# Mutating a minibinder against a four helix bundle protein

The target is a four helix bundle protein from Coriobacteriia.

Target sequence: MSVPKRLRKKSRLEVFRDSADLAEYVLKITSNEKVFKPEHRVVTEKIISATLDASRFIWCANEIRIRKDDPELYLERRRLQDMAMTALREQLYLIDLAWDVMHLSERRAKYWIGKVVDLRAKVDSWRESDVRRYGRL

Starting binder sequence: KKRKRRDDDDDDFDSDEDDEEFAALLAEFQAALREALYNLATGDTPGYRKSLAKFEKAFAKLIAFVDRLRQ

Structure prediction before any mutation:
Amino acid sequence: MSVPKRLRKKSRLEVFRDSADLAEYVLKITSNEKVFKPEHRVVTEKIISATLDASRFIWCANEIRIRKDDPELYLERRRLQDMAMTALREQLYLIDLAWDVMHLSERRAKYWIGKVVDLRAKVDSWRESDVRRYGRL
Amino acid sequence: KKRKRRDDDDDDFDSDEDDEEFAALLAEFQAALREALYNLATGDTPGYRKSLAKFEKAFAKLIAFVDRLRQ
């Protein structure tokens, strides 16, 4: 029927693990000064900022504990999950910019895009799980 | 039963110690990432390198914690 509590916690932990992994990758790849040169620092800052925002929204969503007697908690957690997915979409735009105008290689761009898309899909799955469990509050 | 499972929105860890450790690890991770952004934005290259080292340590601790609980 429903997923056991231990497996639900494990799935949510995967969102946080993937968020951390993405941030580590972002800091590694933006340290390549052949692509992310000083004259491109604003783009580098925006990429890191979008990563921080996504991680922050995921964290804030997790801090909300939904109660049936307060449907606003569900709506707030859902809003934060949506904001995280929006921050991840912004990062996709910035990767495309780095690919198009900063000589980021196709192989690296596709790998990086894959990480962002995979994390965004996991956040969306978490959001949909909340919709199924609390969407009629 | 679905009624029981639907009402079980206890996403908390198995103990208060796990909840506290997770919150502390996330805070350290977030602080290190924010510090890296600050140092990059202000042009502090030595500080940026230090914040990257702090981030890698926070990252390793968070991953180890998550991996222990995923078993």

All structures and changes in binding described here come from computation, not from experiment.

## The hydrophobic core and its edges

The first design carries V66L in the binder's second helix, and predicted binding is greatly improved. Valine packs against target L13 and R17, whereas leucine lies against F16 and R17. Its extra reach and better helix propensity may both help, though contacts also change in the binder's acidic N-terminal loop. This design becomes the parent.

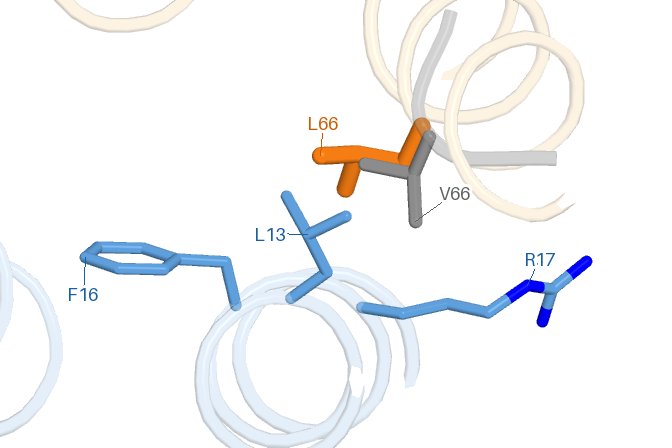
V66L beside target L13, F16 and R17, with the old side chain gray, the new one orange and target residues blue. The close-ups each come from a single predicted structure, whose polar contacts are dashed; the description keeps to bonds found in a majority of the models.

With F29I/A41W/I63H, the design ranks far lower. In the parent, F29 covers target A20 and A23, A41 touches target E45, and I63 rests on target R17. The mutant cannot be placed on the target with confidence, so there are no new contacts to explain the loss. The parent stays.

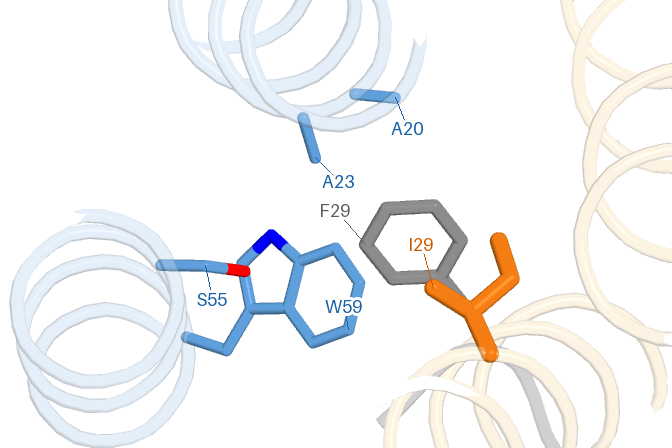
F29I with target A20, A23, S55 and W59.

D12L/L37Q/L62F is predicted to be beneficial. In the loop, position 12 trades a salt bridge with target R65 for packing against target K9, R12 and L13; lysine and arginine have long hydrocarbon stems that a leucine can lean on. Q37 keeps target I48 but leaves E45 and S49. Where L62 only grazes target A20, F62 covers both A20 and F16. The added nonpolar contact is a plausible cause, but no mutation is isolated, and all three enter the parent.

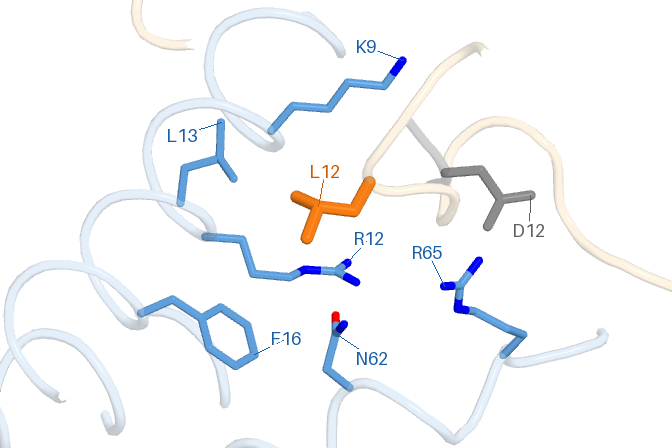
D12L among target K9, R12, L13, F16, N62 and R65.

Predicted affinity decreases sharply with F13L/F22M/L66Y. Binder residue 13 still touches target L13, and M22 retains target F16 while adding L13. Binder L66, which in this parent packs only on target R17, becomes a tyrosine that also reaches L13. The contacts do not explain the decline, although two aromatic rings are gone and a bulky one has arrived elsewhere. The parent is kept.

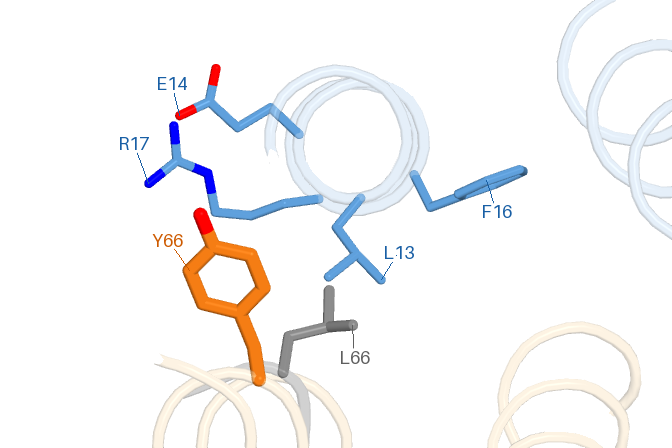
L66Y near target L13, E14, F16 and R17.

## The surfaces around target L27 and W59

On its own, L52Y is computed to be unfavorable. The binder's leucine packs on target L27, and tyrosine extends that contact to K28. Some neighbors gain contacts, but binder Q30 loses its hydrogen bond to target S55 and its packing on R56, and binder R34 leaves the target's L52. The larger ring may disturb how the first helix sits, so leucine remains.

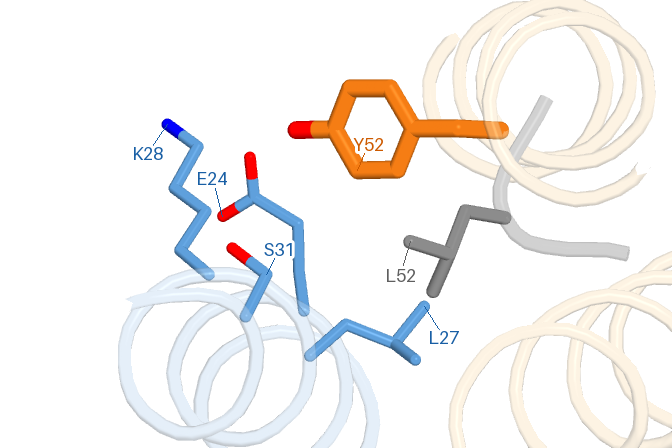
L52Y facing target E24, L27, K28 and S31.

A27P/Q30D reduces predicted binding. Both positions still touch target W59. The shorter D30 forms a salt bridge with target R56 but gives up glutamine's hydrogen bond to S55 and its packing on S55 and R56. Proline also lacks the backbone NH that a helix needs. Either change could be responsible, and neither is retained.

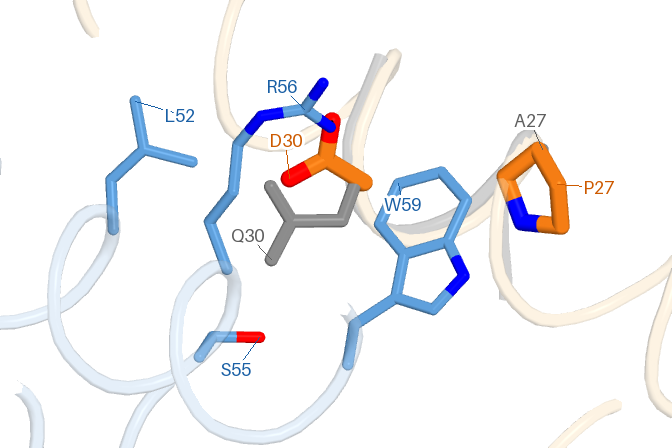
Q30D and A27P with target L52, S55, R56 and W59.

The design R6K/F55L/D67E ranks below the parent. K6 lets go of target R65, while E67 preserves the salt bridge to target R17. Binder F55 spans target A23, E24 and L27, but leucine meets the target's L52 instead, as the binder shifts and its first helix loses contacts with F16, A20 and W59. The ring may help hold the binder in register. The parent is unchanged.

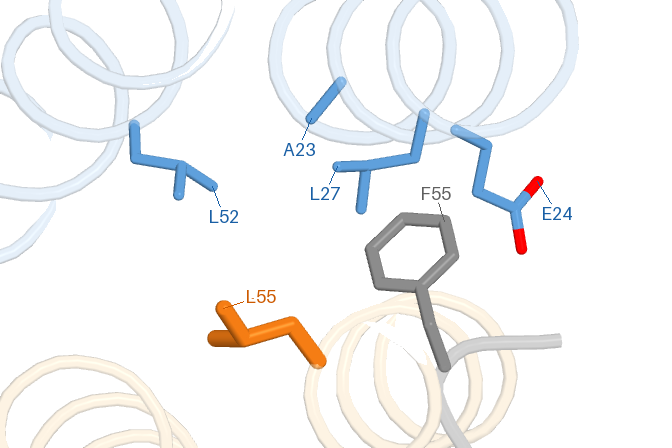
F55L with target A23, E24, L27 and L52.

For Q37L/L52E/F59L, predicted binding is strongly reduced. Restoring L37 recovers contact with target E45 and S49. However, E52 only brushes target L27 and S31, and L59 keeps target A20 and E24 but misses D21. Placing a charge against L27 and shrinking an aromatic side chain are both plausible costs. The design is dropped.

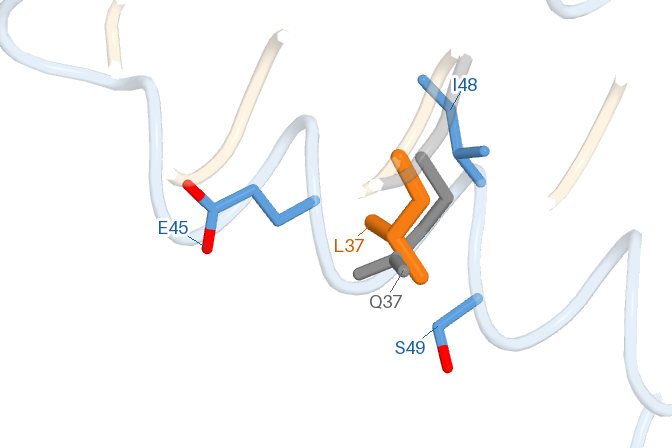
Q37L against target E45, I48 and S49.

Q30E/L52R is predicted to be deleterious. E30 holds on to target W59 but loses S55 and R56, and R52 hardly reaches target L27. Designs with either charge at binder position 52 have now declined, consistent with a preference for nonpolar packing there, though each carries other mutations. The parent stands.

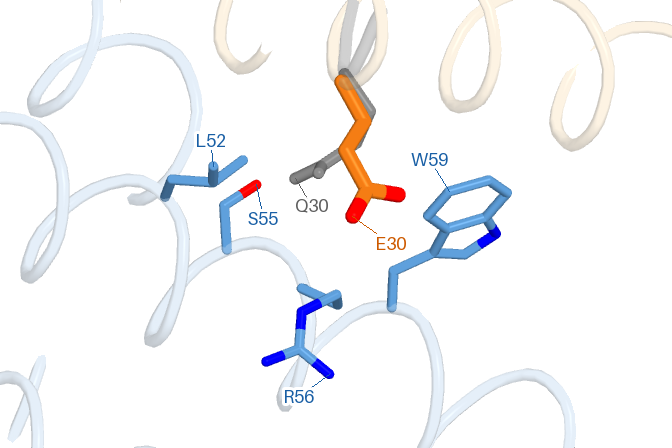
Q30E near target L52, S55, R56 and W59.

## The patch around target F16 and A20

F29Y leaves predicted binding essentially unchanged. Tyrosine stays on target A20 but loses A23, while binder D19 and Q30 lose contacts with target R65 and R56, respectively. The site seems to accept a hydroxyl without benefiting from it, so the parent keeps F29.

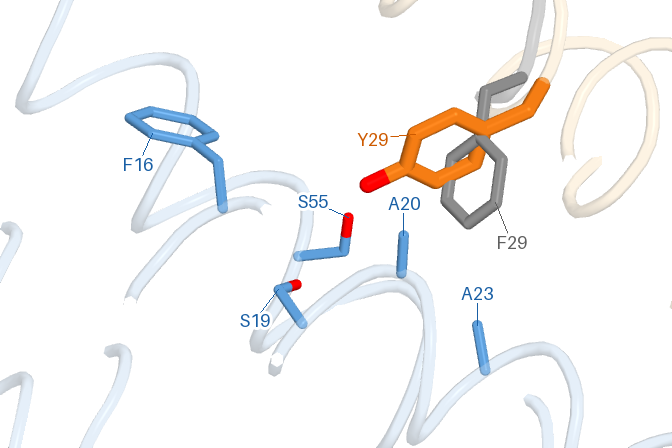
F29Y with target F16, S19, A20, A23 and S55.

A large decrease in predicted affinity follows F22L/A27D. Binder F22 packs on target F16, which the smaller leucine only skims. D27 makes little contact with target W59, where alanine sits snugly, and binder Q30 loses W59 too. Both aromatic target residues are less well covered, which probably accounts for the result. Neither mutation is kept.

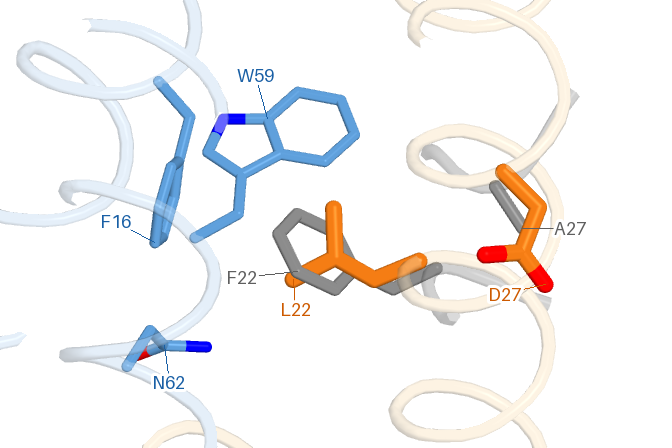
F22L and A27D beside target F16, W59 and N62.

F29Y/L66F is computed to be highly unfavorable. Y29 packs on target A20 and now hydrogen bonds to S55, while F66 adds target L13 and F16 to the R17 contact. Since F29Y alone is neutral, suspicion falls on L66F. The extra contacts do not explain the loss, but together with the L66Y design they suggest that a ring fits poorly here. The parent remains.

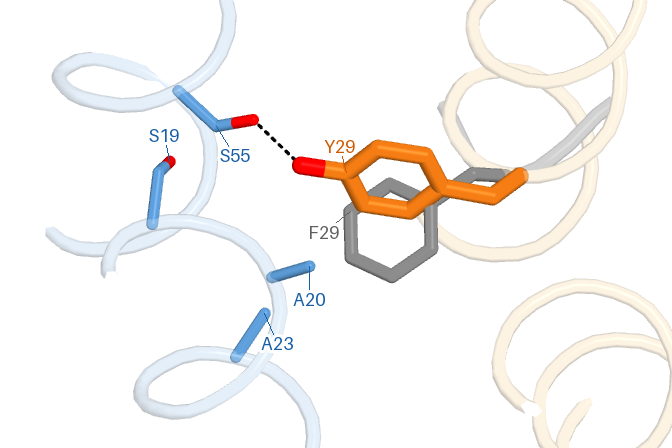
F29Y facing target S19, A20, A23 and S55.

## The N-terminal loop and the end of the second helix

With R6N/D10P/D14A, predicted affinity decreases. N6 and A14 have no lasting contacts, so packing on target R65 and a salt bridge to target K9 disappear. Binder D10 pairs with target R12 and R77 and hydrogen bonds to the backbone of I66; proline instead lies against target K5 and K9. Binder D9 takes over part of that role, but removing acids from this basic surface is a likely cost. The design is set aside.

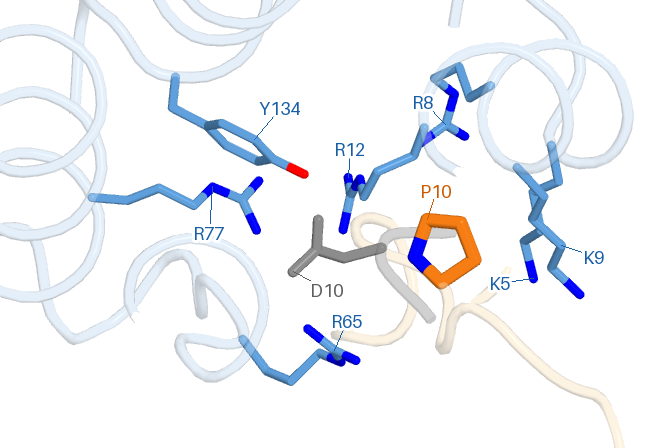
D10P among target K5, R8, K9, R12, R65, R77 and Y134.

R5H/F62V/L66K ranks far below the parent, which is retained. No reliable binding arrangement emerges, so only the old contacts offer clues: R5 makes a backbone hydrogen bond to target R67, F62 covers target F16 and A20, and L66 packs on target R17. Valine would cover less, and lysine would put a positive charge beside that arginine, but these explanations are conjecture.

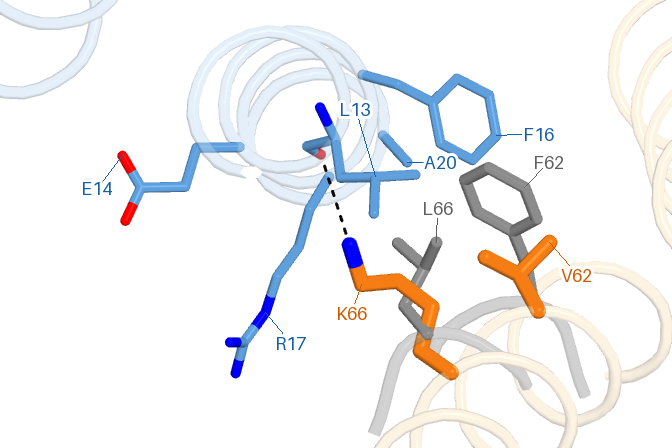
L66K and F62V with target L13, E14, F16, R17 and A20.

## Along the first helix and across to target E24

Predicted binding is improved by F29L/A36V. L29 only grazes target A20, giving up the ring's packing on A20 and A23. Meanwhile position 36, where alanine has no steady contact, now reaches target L27 and I48. Valine may fill a hydrophobic gap and leucine may ease crowding, but their effects cannot be separated. The pair is carried into the new parent.

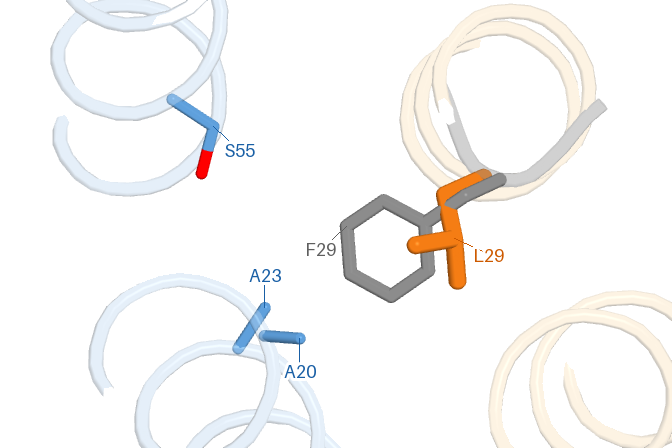
F29L near target A20, A23 and S55.

L26M/A41K/F59L is predicted to be strongly deleterious. Binder L26 bridges target F16 and W59, whereas methionine keeps only W59. K41 loses alanine's contact with target E45. L59 leaves target D21 and picks up A23 and W59, while binder L33 comes off target L27 and T51. The central packing appears to be rearranged, and the parent is kept.

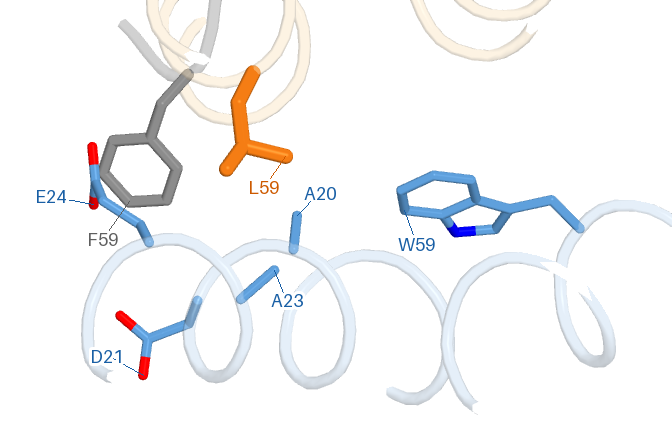
F59L with target A20, D21, A23, E24 and W59.

A41K alone is predicted to be neutral. Like alanine, lysine packs on target E45, forming no salt bridge despite the opposite charges, and binder L40 gains a backbone hydrogen bond to target R41. This points to L26M, F59L or both as the likelier source of the previous decline. The parent keeps A41.

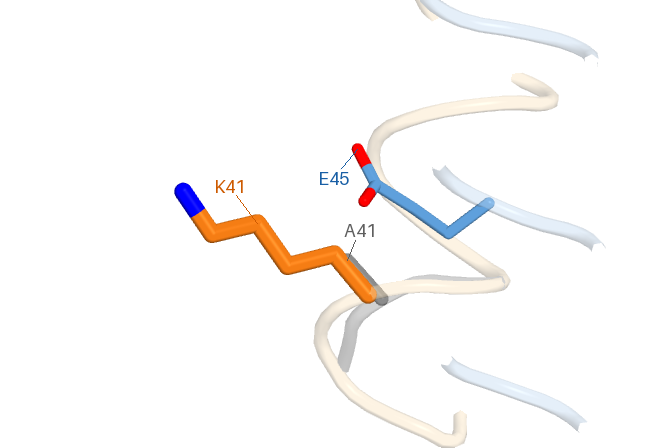
A41K beside target E45.

## The whole interface

The best design carries D12L/F29L/A36V/L37Q/L62F/V66L. It ranks far higher than the starting binder, and its interface is predicted with confidence.

Final binder sequence: KKRKRRDDDDDLFDSDEDDEEFAALLAELQAALREVQYNLATGDTPGYRKSLAKFEKAFAKFIAFLDRLRQ

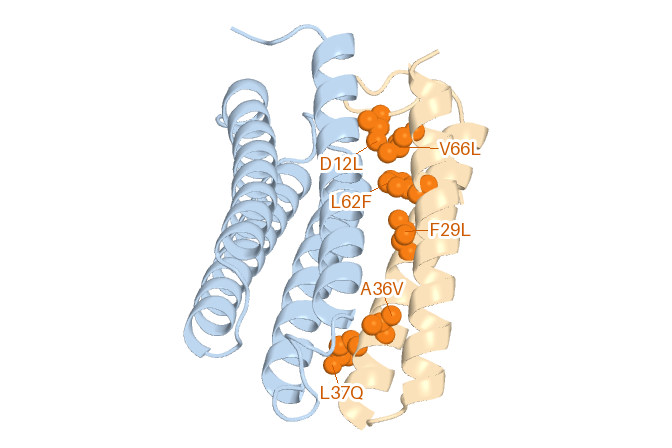
The final complex, with the target pale blue, the binder pale orange and side chains that differ from the start shown as orange spheres.

The predictions favor broad nonpolar coverage of this target. Binder F22, L26 and F62 surround target F16, while binder L26, A27 and Q30 lie against target W59. Binder L33, V36, L52 and F55 cover target L27, and binder F59 spans target A20, D21 and E24. Every design that swaps F22, F55, F59 or F62 for a nonaromatic residue ranks lower, although each includes other mutations.

Fit appears to matter more than size. Leucine is favored at binder position 66 over valine and, less directly, over rings or lysine; at position 52 it is favored over tyrosine and probably over charged residues. Position 29 accommodates phenylalanine, tyrosine or, alongside V36, leucine, and position 41 accepts alanine or lysine.

At the edges, the predictions favor acids facing the target's basic residues: binder D9 with R8 and R133, D10 with R12 and R77, D14 with K9, D19 with R65 and D67 with R17. Binder L12 adds nonpolar packing within the loop, and Q37 hydrogen bonds to target E45. The modelled results argue against stripping acids from the loop wholesale, placing acids or proline against target W59, and adding bulk merely to touch more of the target.